The starting design was a 71-residue minibinder that laid its second and third helices against a helix of its target, a PBP family phospholipid-binding protein from Actinomycetes.

Target sequence: MSENVTESDETFSLTSSATPDGTVVAPPQLVEALGGQNLSPDLAWSDAPEGTRSFAVTCYDPDAPTGSGFWHWVAWDIPATAASLPQGVAREDAGSPIRQAVNDFGNVGYDGPEPPAGAPHRYQFSIHALPAETLGVEHGAANVQARFAIFTQQLASTSLTARYQVTG

Starting binder sequence: GLSEEEMKALIEEQRRMVANAKSFREMFAVYKELVAENPEMTEEQKRELGREMIKMMDEKEAAGGLSASDQ

Predicted structure:
């Protein structure tokens, strides 16, 4: 009699070519001050739960010394038919259904790692499966508003984690 | 799960608790408190309570935003 595995073999999964799970954040994904291009990574996902009507993506640094981490990216209203996002999702695209929040740098969309010199920080990219086609939050909203909606409505989520360190 | 009447009462309590909220973080905290106080809620009931809070956040954002810092 086989036993169910806990989470991984029938579950929602997320990958990236640019920034694979467990690796160092690739240069294109870093802020320009660190020699990067400030581009969101490519992301691909599969096996979303039944009932998924849209997706959201977040990038979160839990190691930032702010009391509430640092939110690098919050995006939503990604169509349920999508299984990936390309590198460099545009911050503004009137032809796209994708909406994005003001991140903790103060800009709409993605801004990459720029941790202080010291210990490495984790950068958690998550894909969130949602039961409605739209989240009901406007493009350019405060990320806490969008995050509240994502986390309270999601059916499931899964993540990959990359790291980055600025040495002293 | 909560009864239909209990859910309606909880939604009204949530609305009352955030009527004068000045930040999204404050509203988020209220939601978490109410869920913690009602462990019998189903996942769908938690989503329903969340949807009601999302409506209130939208209303406050439309009326001038919630970017004001805590006093």
């Amino acid at each position: 009699m086989s036993e169910n595995v806990t989470e991984s073999d029938e579950t929602f999964s997320l990958t990236s070519s640019a920034t694979p799970d467990g690796t160092v954040v690739a240069p294109p994904q870093l802020v320009e001050a660190l020699g990067g291009q400030n581009l969101s990574p490519d992301l691909a996902w599969s096996d979303a739960p039944e009932g998924t009507r849209s997706f959201a993506v977040t990038c979160y640094d839990p190691d930032a010394p702010t009391g509430s981490g640092f939110w690098h990216w919050v995006a939503w209203d990604i169509p349920a038919t999508a299984a990936s996002l390309p590198q460099g999702v545009a911050r503004e695209d009137a032809g796209s259904p994708i909406r994005q929040a003001v991140n903790d740098f103060g800009n709409v969309g993605y801004d990459g790692p720029e941790p202080p010199a010291g210990a490495p920080h984790r950068y958690q990219f998550s894909i969130h499966a949602l039961p409605a086609e739209t989240l009901g939050v406007e493009h350019g909203a405060a990320n806490v508003q969008a995050r509240f909606a994502i986390f309270t409505q999601q059916l499931a989520s899964t993540s990959l984690t990359a790291r980055y360190q600025v040495t002293g | 799960g909560l009864s239909e009447e209990e859910m309606k009462a909880l939604i009204e309590e949530q609305r009352r608790m955030v009527a004068n909220a000045k930040s999204f973080r404050e509203m988020f905290a209220v939601y978490k408190e109410l869920v913690a106080e009602n462990p019998e809620m189903t996942e769908e009931q938690k989503r329903e309570l969340g949807r009601e809070m999302i409506k209130m956040m939208d209303e406050k954002e439309a009326a001038g935003g919630l970017s004001a810092s805590d006093q």

The binder's Phe28, Tyr31, Met53, Ile54 and Met57 gathered around the target's Phe148. On one flank, binder Phe24 rested on target Val144 and Gln145; on the other, binder Arg47 and Arg51 met target Gln153. All structures and binding effects described here were computed, and only experiments could confirm them. Each step edited the best design so far, called the parent.

The first step combined F28E, Y31V and E61T. Both aromatic rings had lain against the target's Phe148, with Tyr31 also reaching target Thr152, while Glu61 had no steady partner. Predicted affinity fell. No reliable complex emerged, plausibly because the edits stripped away nonpolar surface and put a charge beside the target's ring.

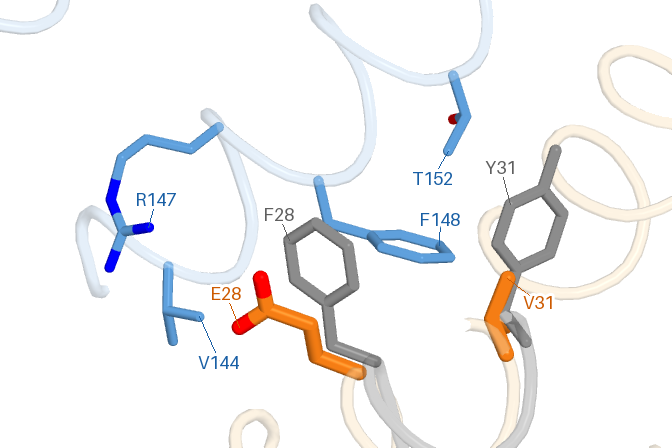
F28E and Y31V near target Phe148 and Thr152, with old side chains in gray, new ones in orange and target residues in blue. Throughout, dashed lines are the polar contacts of just the one model drawn; the description keeps to bonds found in a majority of the models.

R47N shortened an arginine on the third helix that lay along the target's Gln153 and made a backbone hydrogen bond to it. The calculation disfavored the edit and left the binder's placement uncertain. Asparagine, though polar, may have been too short to cover the same surface.

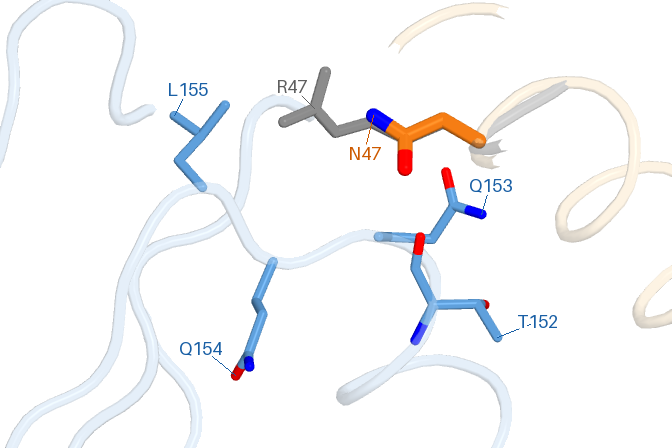
R47N, laid onto the parent's pose, beside target Gln153 and Gln154.

R47L, R51A and D58S replaced both arginines touching target Gln153, along with an aspartate that made no lasting contact. The variant was a poorer predicted binder, with no well-defined bound position. Losing two long polar side chains at that flank was a likely cause, although their effects could not be separated.

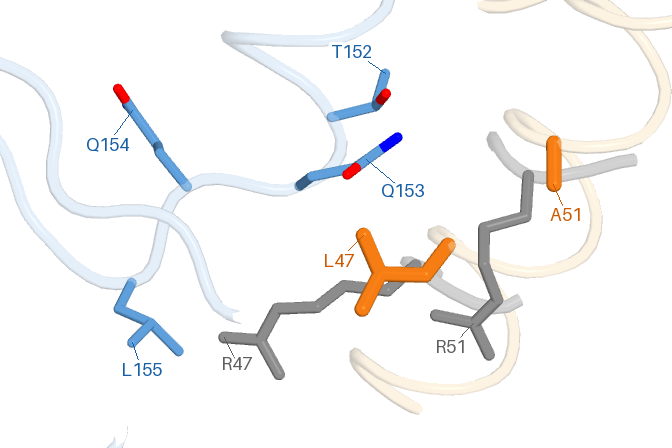
R47L and R51A around target Gln153.

F24D and I54A removed the ring resting on target Val144 and Gln145 and trimmed the isoleucine spanning target Phe148, Ala149 and Gln153. The pair was expected to hurt, so the starting design remained the parent. The binder could not be placed reliably, perhaps because both contacting helices had lost hydrophobic bulk.

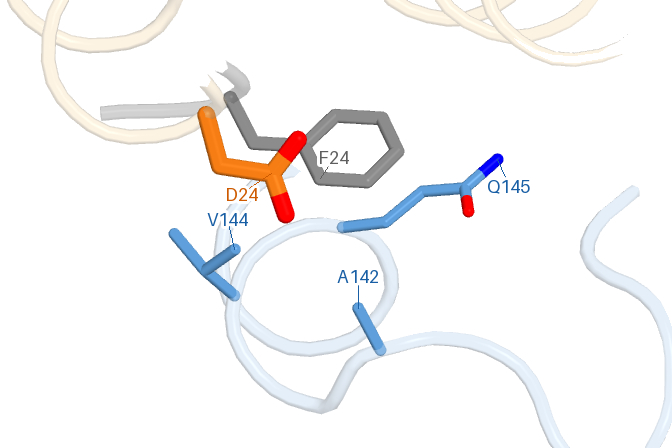
F24D, superimposed on the parent's pose, near target Val144 and Gln145.

F28I, made alone, exchanged one of the rings against target Phe148 for a smaller, branched side chain. Predicted affinity rose sharply, and the variant became the parent. Ile28 touched the same residue, so the gain probably lay in fit: a compact group may have let the target's ring settle more easily among the surrounding binder side chains.

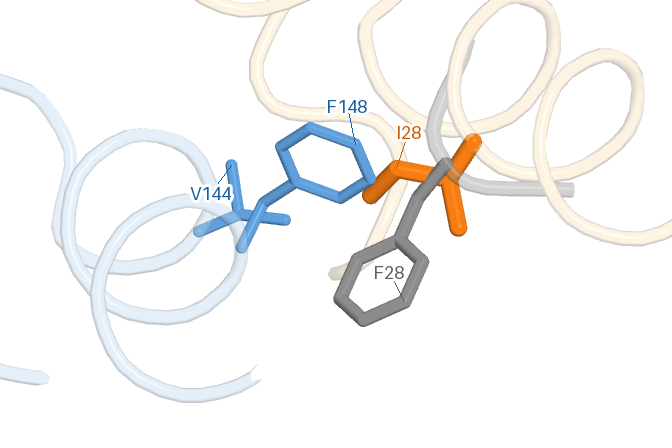
F28I beside target Val144 and Phe148.

R51M changed an arginine that only grazed target Gln153 in this parent. It was strongly disfavored by the calculation, and no dependable complex was found. So light a contact hardly explained the loss, though methionine keeps much of arginine's length, which suggested that the charge or hydrogen-bonding tip mattered.

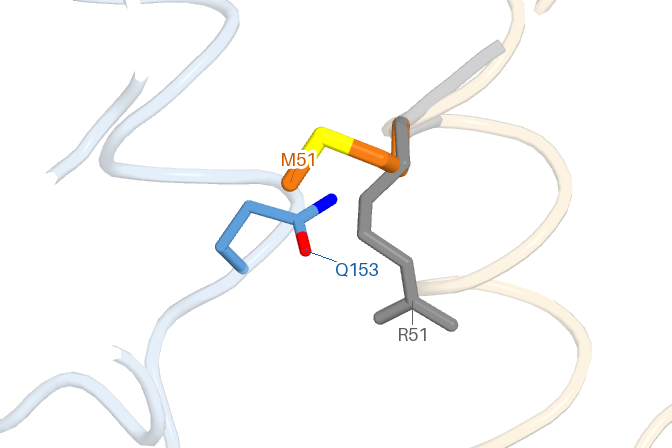
R51M next to target Gln153.

K32Y and D58N came together. Lys32 had no regular contact with the target, and Asp58 just brushed target Gln145. The result was a much better predicted binder, and both edits were carried forward. Tyr32 joined the cluster around target Phe148, while Asn58 formed hydrogen bonds to target Gln145 and the backbone of target Gly136. An amide can donate hydrogen bonds where a carboxylate cannot, and a tyrosine ring offers a broad packing surface, so either edit or both could have supplied the gain.

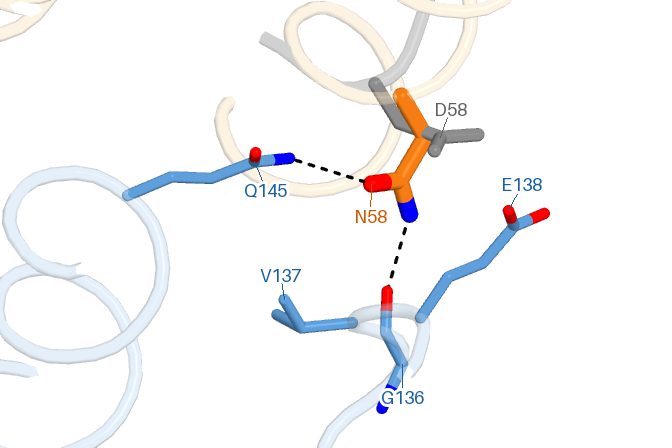
D58N with target Gly136, Glu138 and Gln145.

Y31V and E61T were then tried with position 28 left alone. Tyr31 had bridged target Phe148 and Thr152, whereas Glu61 lay at the fringe of target Gln145. Predicted affinity fell steeply. Val31 still met the target's ring but no longer reached its Thr152, and Thr61 kept the same faint contact as before, making the lost reach of the tyrosine the likelier cause.

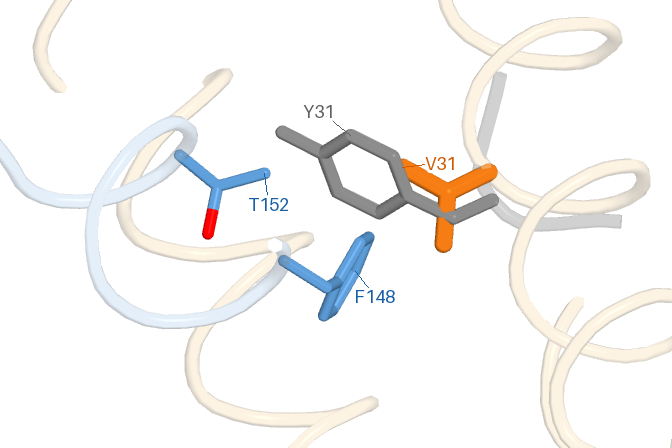
Y31V facing target Phe148 and Thr152.

I28S and G50T altered the isoleucine against target Phe148 and a glycine that skimmed target Phe148, Thr152 and Gln153. The calculation weighed heavily against them. Ser28 kept its contact, and Thr50 pressed on target Thr152 and Gln153, hydrogen bonding to the former. However, binder Arg47 lost its backbone hydrogen bond to Gln153, and binder Ile54 lost its packing on that residue. A side chain at position 50 may have wedged the surfaces apart, although the small, polar serine could also have contributed.

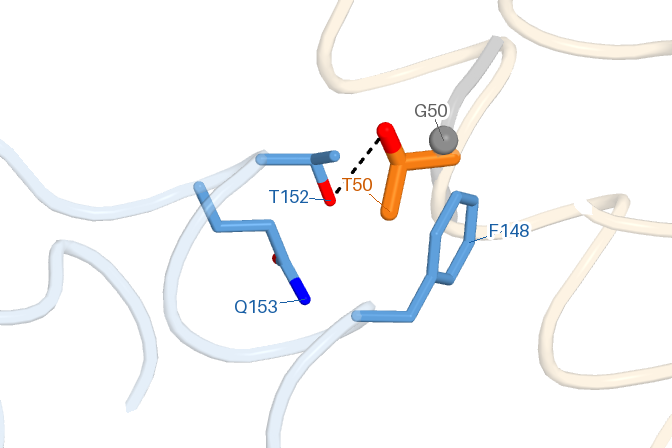
G50T among target Phe148, Thr152 and Gln153.

M57S cut back a methionine that leaned on target Phe148. This edit was expected to hurt and was not kept. Ser57 made a hydrogen bond to target Gln145 but left the ring. A polar bond, formed in competition with water, apparently did not repay the lost hydrophobic contact.

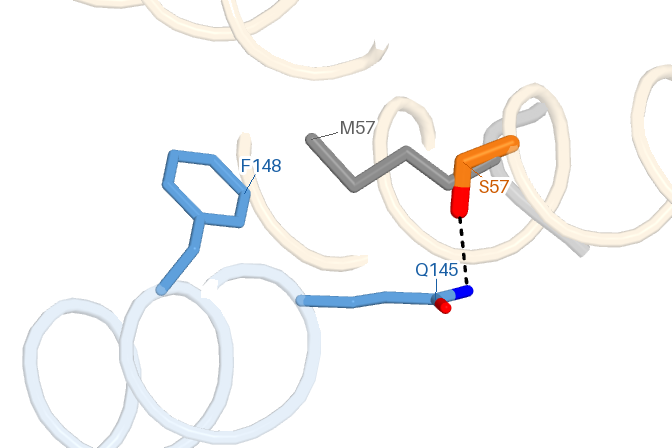
M57S near target Gln145 and Phe148.

The next step joined I28T, E61V and D70S. Ile28 had rested on target Phe148, Glu61 had grazed target Gln145, and Asp70, in the binder's tail, had no stable contact. Predicted affinity rose, and all three edits entered the parent. Thr28 and Val61 kept their predecessors' contacts, and Ser70 lightly met target Val144, which left the gain largely unexplained. Threonine branches at the beta carbon as isoleucine does, and may have preserved a shape that serine lacked.

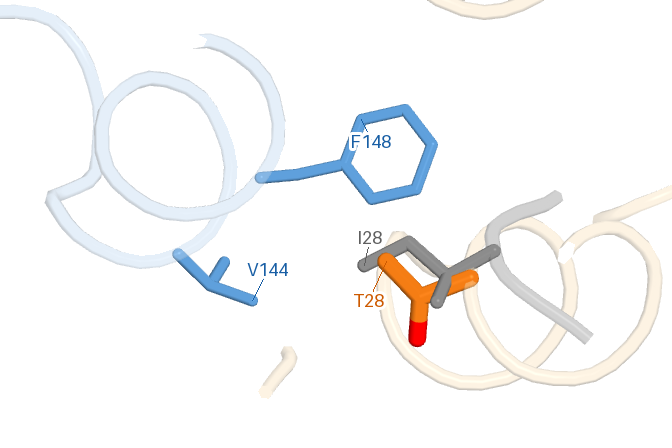
I28T alongside target Val144 and Phe148.

E43Y, I54M and V61E followed. Glu43 had brushed target Asn4 and Val5, Ile54 sat against target Phe148, Ala149 and Gln153, and Val61 just reached target Gln145. This was a far poorer predicted binder. Yet Tyr43 gained a hydrogen bond to the backbone of target Gln154, positions 54 and 61 kept their partners, and binder Arg51 settled against target Gln153. The contacts did not account for the result; one possibility was that flexible methionine filled the isoleucine's space less well.

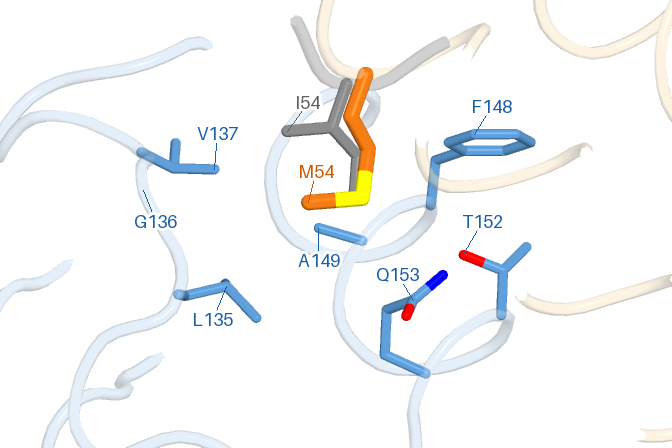
I54M with target Phe148, Ala149 and Gln153.

T28M and I54F enlarged two side chains that bore on target Phe148, the second also touching target Ala149 and Gln153. Predicted affinity dropped markedly, and the binder found no convincing position. Crowding around the target's ring was a reasonable inference, consistent with the earlier benefit of shrinking Phe28.

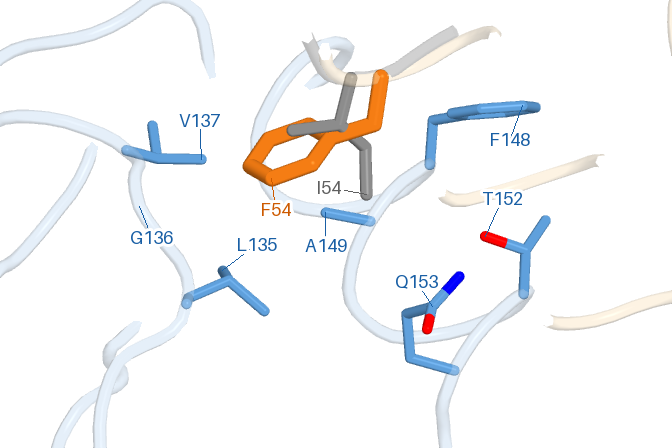
I54F near target Phe148, Ala149 and Gln153.

Y31T, Y32T and M53F changed residues that all lay against target Phe148, with Tyr31 also on target Thr152. Together they were expected to hurt greatly. No trustworthy bound arrangement remained. The threonines were probably too short to replace the tyrosines, and a rigid ring at position 53 either failed to compensate or added strain.

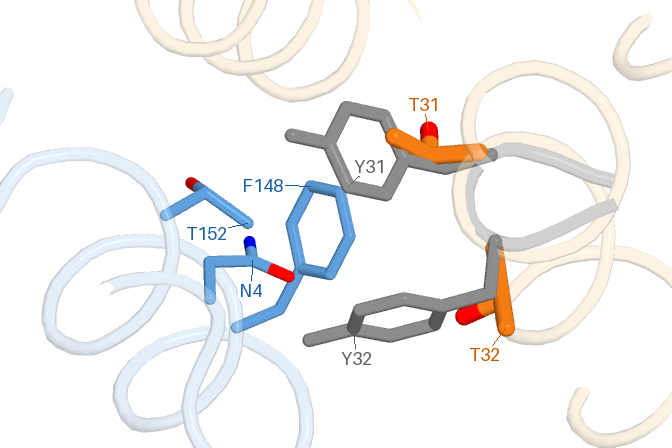
Y31T and Y32T, laid onto the parent's pose, by target Phe148 and Thr152.

V61R and S70H placed larger side chains at the rim, where Val61 had skimmed target Gln145 and Ser70 target Val144. The calculation disfavored the pair, and the parent stood. Arg61 reached target Ala141, but His70 had no consistent partner. The added contact may have been too exposed to repay the cost of ordering a long side chain.

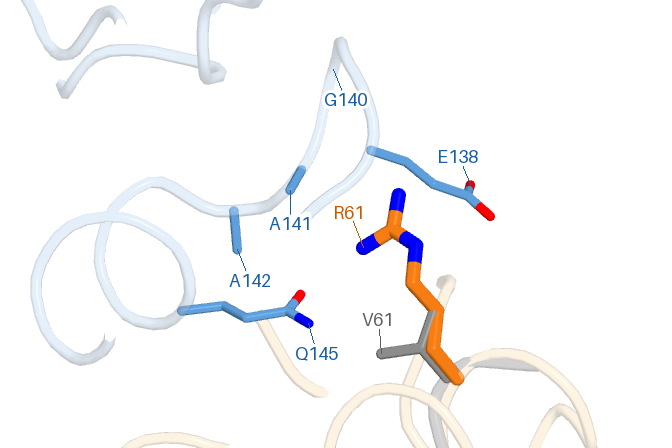
V61R near target Ala141 and Gln145.

E43R reversed a charge that lay loosely by target Asn4 and Val5, and S70D restored the original aspartate in place of the serine grazing target Val144. The calculation favored this variant, and both edits were kept. Arg43 made glancing contacts with target Asn4, Thr6, Gln154 and Leu155, Asp70 brushed target Ala142, and binder Ala68 came to rest on target Ala141. A positive charge may have suited the target's acidic amino terminus, or the binder's tail may have sat better.

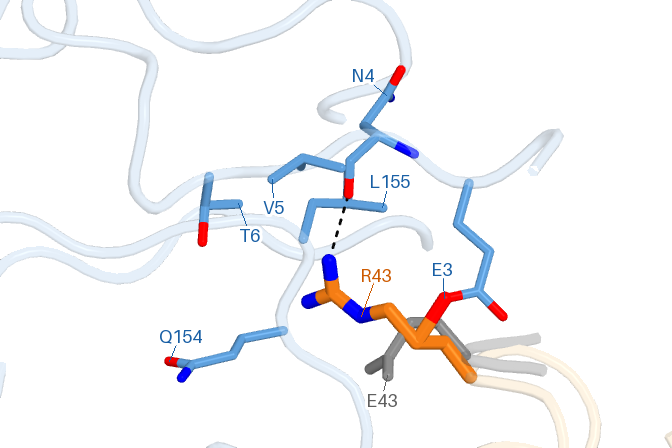
E43R among target Glu3, Asn4, Thr6, Gln154 and Leu155.

That variant was the best overall and a far better predicted binder than the start, from which it differed by F28T, K32Y, E43R, D58N and E61V.

Final binder sequence: GLSEEEMKALIEEQRRMVANAKSFREMTAVYYELVAENPEMTREQKRELGREMIKMMNEKVAAGGLSASDQ

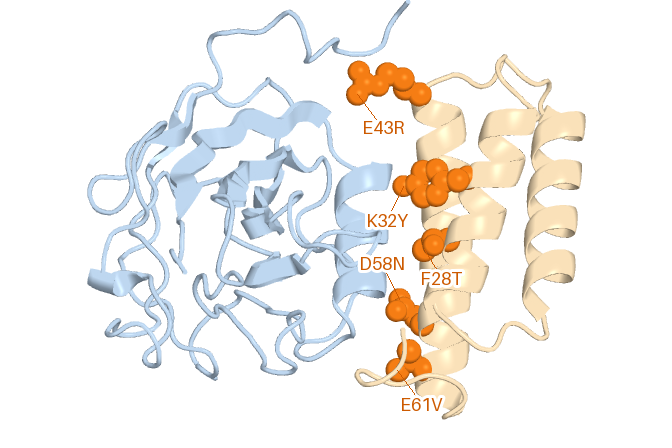
The final complex, with the target in pale blue, the binder in pale orange and side chains that differ from the start as orange spheres.

Above all, the predictions favored a close, uncrowded enclosure of the target's Phe148. On the binder, this meant tyrosines at 31 and 32, methionines at 53 and 57, isoleucine at 54 and a compact beta-branched residue, isoleucine or threonine, at 28. Within that cluster only positions 28 and 57 were edited alone, so the other preferences were less certain.

Around this core, the predictions favored binder Arg47 and Arg51 at target Gln153, binder Asn58 bonding to target Gly136 and Gln145, and binder Phe24 over target Val144 and Gln145. The changes to avoid were those found in disfavored variants: replacing either arginine, putting an acid at 24 or 28, shortening the tyrosines or Met57, reshaping Ile54, or adding bulk at Gly50. A new hydrogen bond did not raise predicted affinity when it came at the expense of existing packing.